The target was a carboxyltransferase domain-containing protein from Actinomycetes.

Target sequence: MVPPRPLTALRVAPGPRADWFSPAAAHALTSTSWTVQPASDRTGVRLGGNALGRRIGDLPSEPTVIGAIQVPPDGQPIVLGPDAGVSGGYPVLAVVLDADVDALAQVRPGEQVRFRWA

Starting nanobody, numbered sequentially along the chain: QVQLVESGGGLVQPGGSLRLSCAASGSGFGEYTMGWYRQAPGKQRELVAHINFVGETEYADSVKGRFTISRDNAKNTVYLQMNSLKPEDTAVYYCNERRYSLDYSRRRLKPGPDSWGQGTQVTVSS

Folding the sequences together gives this model.
């Protein structure tokens, strides 16, 4: 019998487009328990929860990093994985710290993920 | 580039109070974790308190209940209210902004380099 994995808050730093989000959205990122969605894979961990509000507008494509938390128009974050493309067009609210990124490879659909600001 | 300037240090008797201020200038204030560190002679610099950009705080055990960190994003300033001061609080106090950089070649966020102020001396003398 394998005991349940304890929920550990993954540490995040502000992303390059954190200014596209209100303080309420930044707070909601860390106050929500996010459910890992079935469509998650090595390109990204897709999260379901309290939708994050974001600025409306065109965003030029920008380089990506592993652990970037992108927020599409539906407000449901995607945490970029190792197979993610080198550029993307969704605003990045936050980035998971390097020391915490490998924990994302261990999450499974239906599990909970939480974040905390570093 | 963010520049940090501390003020409010000085000489105070045990049990006294001081309020340190750290004025930040440049872009990026309010988006990063800010903190106060201190360094006594012959010791390594240690964390005193930090506050993230949503206002969540953390304190060293040695100062809990006596020190309060706060921020005023409209003034780009972080404060440390120090009450019930003790001789062991004697140190140079440094304001810090924890910084991270995007390493696109490794596609990872990594720490550093932080921004540091020049320090302000606090002396608690009986």
């Amino acid at each position: 019998m394998v005991p349940p994995r304890p929920l550990t808050a993954l540490r995040v730093a502000p992303g390059p487009r954190a200014d596209w989000f209100s303080p309420a959205a930044a707070h909601a990122l860390t106050s929500t328990s996010w459910t890992v969605q079935p469509a998650s894979d090595r390109t990204g961990v897709r999260l379901g929860g309290n939708a994050l509000g974001r600025r409306i507008g065109d965003l030029p494509s920008e380089p990506t990093v592993i652990g970037a938390i992108q927020v599409p128009p539906d407000g449901q974050p995607i945490v970029l994985g190792p197979d993610a493309g080198v550029s993307g067009g969704y605003p990045v609210l936050a980035v998971v710290l390097d020391a915490d990124v490998d924990a994302l490879a261990q999450v499974r659909p239906g599990e909970q993920v939480r974040f905390r600001w570093a | 580039q963010v520049q940090l300037v501390e003020s409010g240090g000085g000489l105070v008797q045990p049990g006294g109070s001081l309020r340190l201020s750290c004025a930040a200038s440049g872009s990026g204030f309010g988006e990063y974790t800010m903190g106060w560190y201190r360094q006594a002679p012959g010791k390594q610099r240690e964390l005193v308190a930090h506050i993230n950009f949503v206002g969540e705080t953390e304190y060293a055990d040695s100062v809990k209940g006596r020190f309060t960190i706060s921020r005023d994003n409209a003034k780009n300033t972080v404060y440390l209210q120090m009450n019930s001061l003790k001789p062991e609080d004697t140190a140079v106090y440094y304001c810090n902004e924890r910084r991270y950089s995007l390493d696109y070649s490794r596609r990872r966020l990594k720490p550093g380099p932080d921004s540091w102020g020049q320090g302000t001396q606090v002396t608690v003398s009986s």

All structures were computed, and each change in binding reflects a model's prediction of the interface rather than a measurement.

The first variant combined L102→P and R107→I in the binder's CDR3, and predicted binding was greatly reduced. L102 had rested against target P16 and V65, while R107 had touched target I66 and hydrogen-bonded to the backbones of I66 and A84. Proline restricts a loop's shape, and isoleucine has no polar tip, so either could have been disruptive. The model could not place this variant reliably.

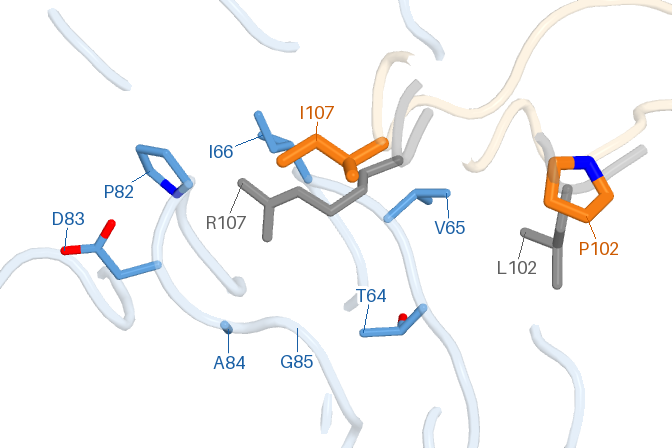
R107→I and L102→P near target T64, V65, I66 and A84, with old side chains in gray, new ones in orange and target residues in blue. Each close-up shows one of several predicted models, with close polar atoms joined by dashes; some don't hold up in repeat predictions, and the text doesn't count them.

N52→S in CDR2 with Y104→S in CDR3 came out behind in the prediction. N52 had lain against target W117, and Y104 against the target's P63–V65 loop. Neither serine kept a steady contact, perhaps for lack of reach. Binder R108 picked up target I66, but R107 lost its bond to A84.

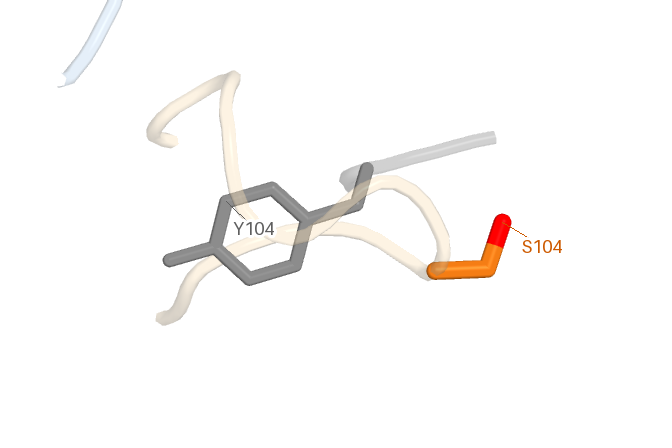
Y104→S, with the old binder laid onto the new pose and no target residue near enough to draw.

Pairing N52→W with Y100→L in CDR3 brought a large predicted loss. No dependable pose remained to inspect. Tryptophan may have been too bulky for the spot beside target W117, or leucine may have fitted poorly where the flat ring of Y100 had met target A13 and L97.

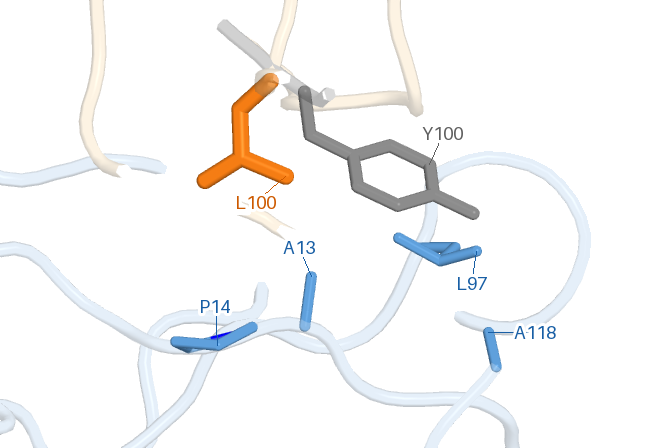
Y100→L beside target A13, P14, L97 and A118.

L102→G and L109→Y, both in CDR3, were together predicted to destabilize the complex. Glycine gave up the leucine's contacts with target P16 and V65. Y109 kept target V95, traded L97 for A13 and V65, and hydrogen-bonded to the backbone of P14. These additions evidently fell short, though either replacement could have caused the loss.

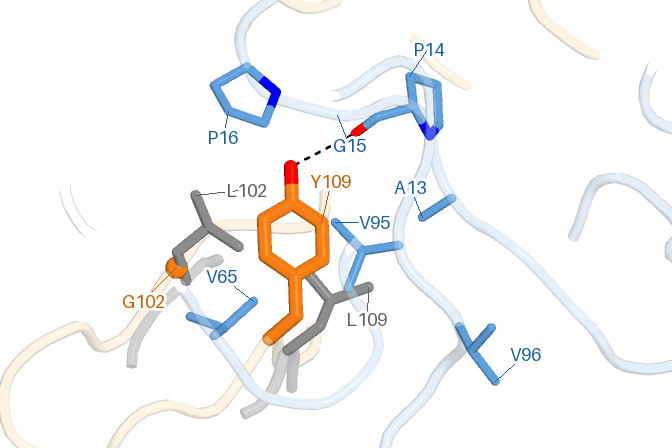
L109→Y and L102→G near target A13, P14, P16, V65 and V95.

With F53→L in CDR2 and Y104→N, predicted binding improved. F53 had touched target P14, A26 and W117, whereas leucine kept only W117, and N104 let go of the target's P63–V65 loop. Elsewhere, binder Y32 settled against target P14, Y100 hydrogen-bonded to the backbone of target A118, and R106 formed a salt bridge with target D98. Trimming the rings may have let neighboring residues seat better. This variant became the parent sequence.

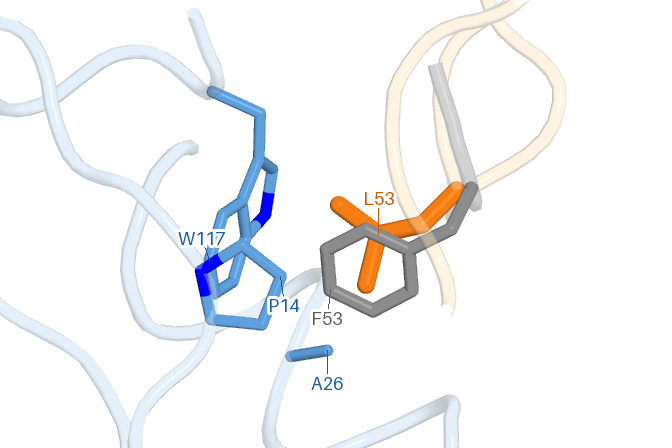
F53→L beside target P14, A26 and W117.

Predicted binding fell sharply with T33→F in CDR1 and L109→H, and the binder's position became uncertain. T33 had hydrogen-bonded to the backbone of target A118, which a phenylalanine side chain cannot do. L109 had covered target V95 and L97 while pairing backbones with D98, and polar histidine probably suited that hydrophobic patch less well.

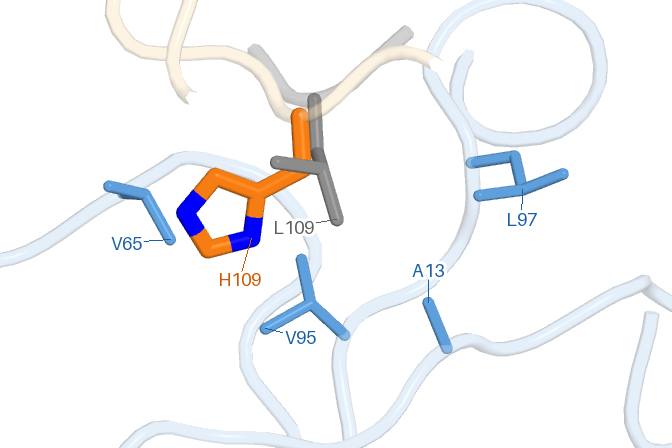
L109→H near target A13, V65, V95 and L97.

The variant carrying Y100→L and R107→F came out far behind in the prediction, with no trustworthy pose. Y100 had touched target A13, L97 and A118, and R107 had hydrogen-bonded to target T64 and paired backbones with I66. Each position had now figured in two large losses, but always alongside another replacement, so the blame could not be assigned.

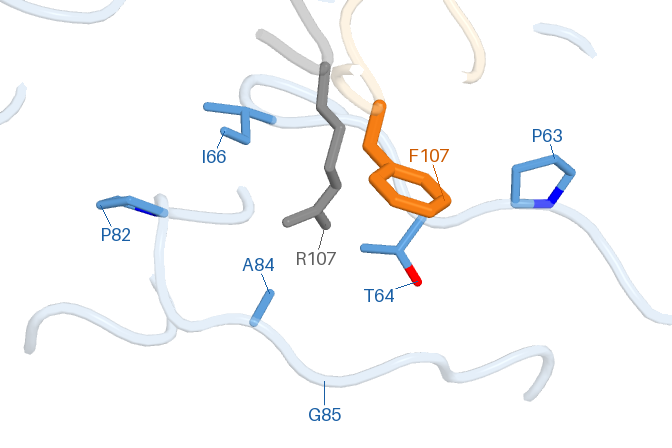
R107→F near target T64, I66, P82 and A84.

T33→S with V54→D in CDR2 left predicted binding essentially unchanged. Serine retained a hydroxyl and the bond to target A118. V54 had nestled against target A26, H27 and W117, and aspartate instead hydrogen-bonded to H27 and T30. Binder N52 gained a bond to the backbone of target W117 and E56 a salt bridge with target R116, while Y100 lost its bond to A118 and L109 its contact with L97. The exchanges apparently balanced, and the parent sequence was kept.

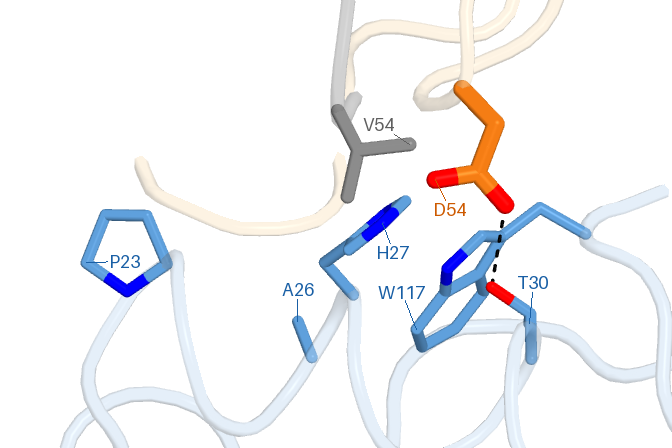
V54→D near target A26, H27, T30 and W117.

On its own, R98→L in the binder's CDR3 was predicted to destabilize the complex severely. The arginine had reached target A118, whereas leucine made no lasting contact. Y100 also lost its bond to A118, and L109 slipped off target L97, but the preceding variant had tolerated both changes. This suggested that the arginine's length or charge mattered, possibly for supporting CDR3 as well.

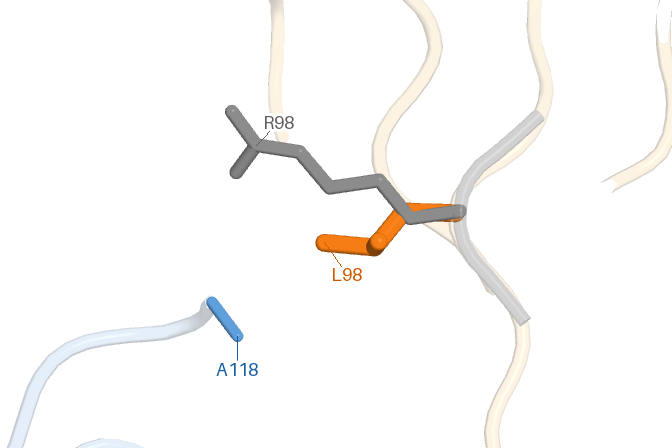
R98→L beside target A118.

T33→N together with L53→D greatly reduced predicted binding. The model found no convincing arrangement for the complex. Aspartate put a charge where leucine had lain against target W117, a likely penalty, and asparagine may have had the wrong geometry for threonine's bond to target A118.

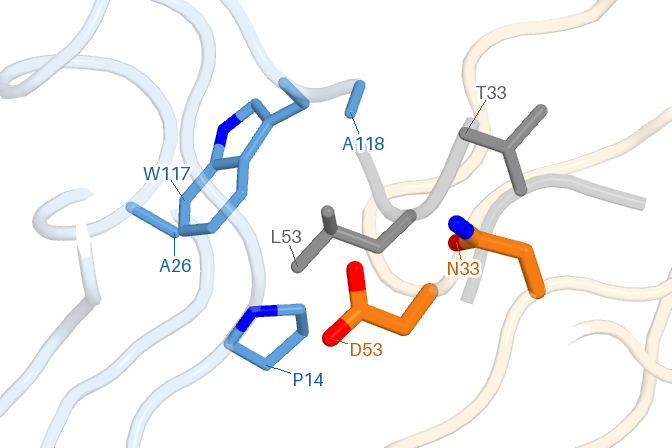
L53→D and T33→N near target P14, A26, W117 and A118.

A single replacement, V54→H, produced a large predicted loss. Histidine still touched target A26 and W117 but no longer H27, while binder L53 lost W117 and Y100 lost its bond to A118. Because aspartate had been tolerated here alongside T33→S, the ring's bulk seemed a likelier problem than its polarity.

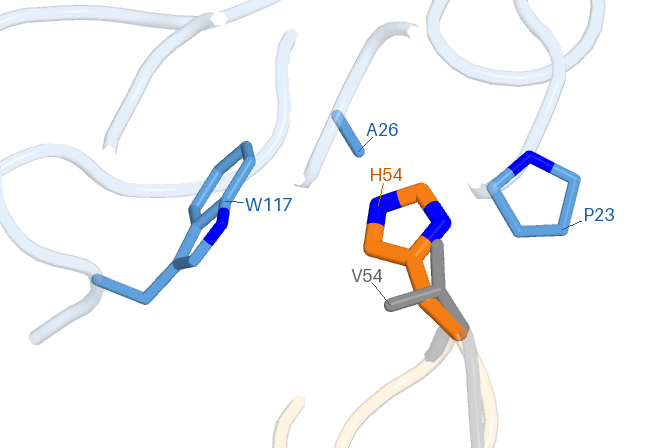
V54→H near target P23, A26 and W117, with the old binder laid onto the new pose.

Y100→F came out ahead in the prediction. Phenylalanine kept the contacts with target A13, L97 and A118 and gave up the hydrogen bond to A118. That bond was evidently dispensable, and a wholly nonpolar ring may have been easier to bury among these hydrophobic residues. The replacement joined the parent sequence.

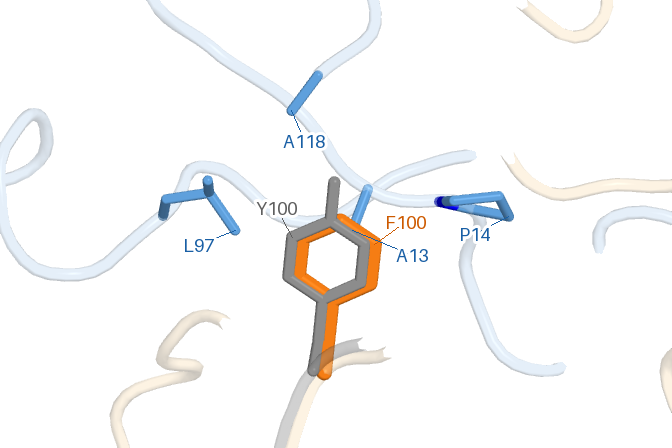
Y100→F beside target A13, P14, L97 and A118.

L53→F, which restored the starting residue, reduced predicted binding. The ring added target P14 and A26 to leucine's contact with W117, but binder Y32 lost its hold on P14. The two rings probably competed for that surface. This isolated change suggested that F53→L had contributed to the earlier gain, and leucine stayed.

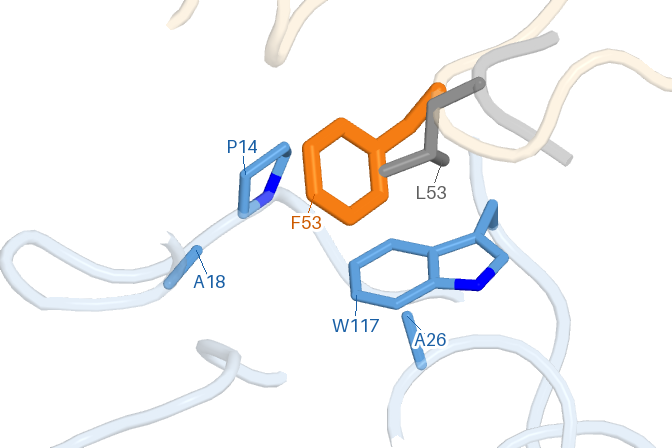
L53→F near target P14, A18, A26 and W117.

E31→W in CDR1, combined with L53→V, was predicted to stabilize the complex. Glutamate had only grazed target P14, whereas tryptophan spread across P14, A18, F21, A26, L93 and W117. Valine kept W117 and added A26, while binder F100 reached target P14 and R108 reached V101. Filling this hydrophobic patch with a broad ring was a plausible cause, although neither replacement was tested alone. Both entered the parent sequence.

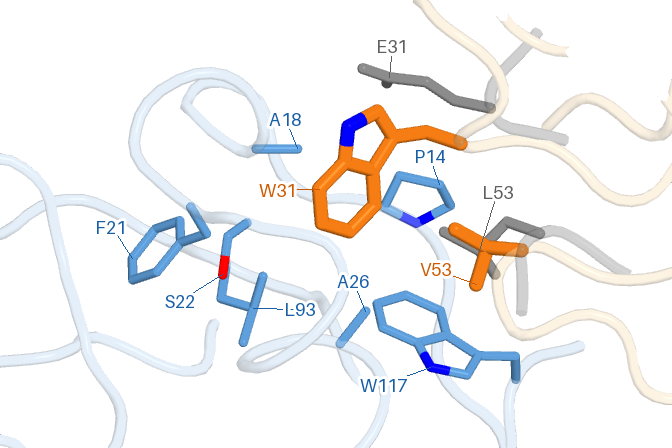
E31→W and L53→V among target P14, A18, F21, A26, L93 and W117.

After L109→V, predicted binding was about the same. Valine preserved both the contact with target V95 and the backbone hydrogen bond with D98. Binder P111 came against target L97, and R107 bonded to the backbone of target T64. A smaller aliphatic side chain seemed sufficient, but the parent sequence retained leucine.

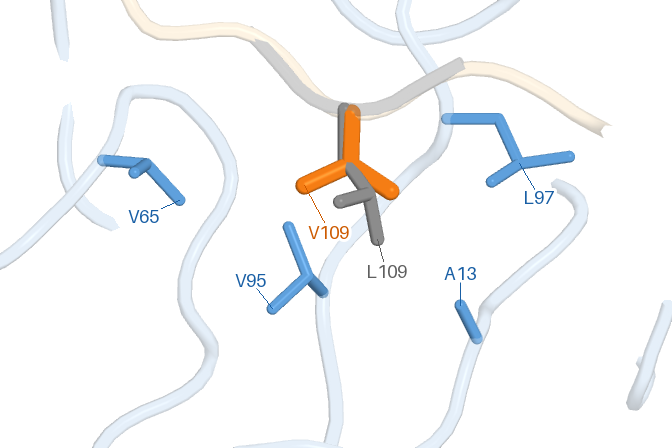
L109→V near target A13, V65, V95 and L97.

The best design carried E31→W, F53→V, Y100→F and Y104→N. It had a confidently modelled interface and came out far ahead of the starting nanobody in the prediction.

Final sequence: QVQLVESGGGLVQPGGSLRLSCAASGSGFGWYTMGWYRQAPGKQRELVAHINVVGETEYADSVKGRFTISRDNAKNTVYLQMNSLKPEDTAVYYCNERRFSLDNSRRRLKPGPDSWGQGTQVTVSS

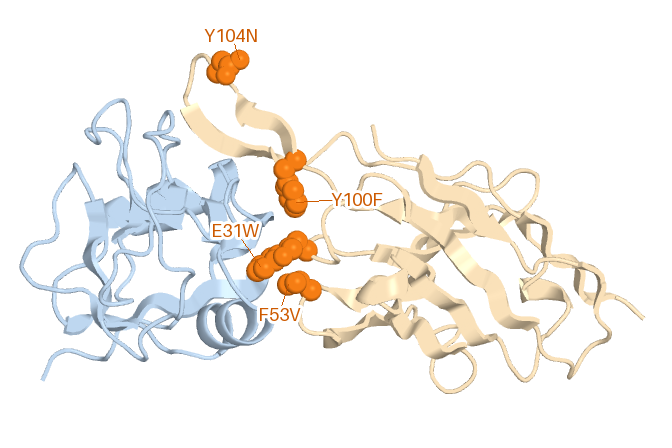
The whole final complex, with the target in pale blue, the binder in pale orange and side chains that differ from the start as orange spheres.

Against this target, the predictions favored well-fitted hydrophobic side chains: tryptophan at binder position 31 for the patch around target P14, F21 and L93, and phenylalanine at 100 against target A13 and L97. Beside target W117, the best designs used leucine or valine at 53 and valine at 54, with N52 retained. Leucine or valine at 109 served for target V95, and L102 covered target V65, while position 104 needed no steady contact.

The favored polar groups were a small hydroxyl side chain at binder position 33 and arginine at 98, both meeting target A118. Binder R107 held the target's T64–I66 loop, and R106 and R108 supplied positive charge for its acidic helix, both at D98 and R108 also at D102, although these two arginines were never varied.

The clearest replacements to avoid, each predicted to be harmful alone, were leucine at binder position 98, histidine at 54 and phenylalanine at 53. Paired replacements also cautioned, less conclusively, against charge at 53, leucine at 100, larger residues at 33, rings at 109, and giving up N52, L102 or R107.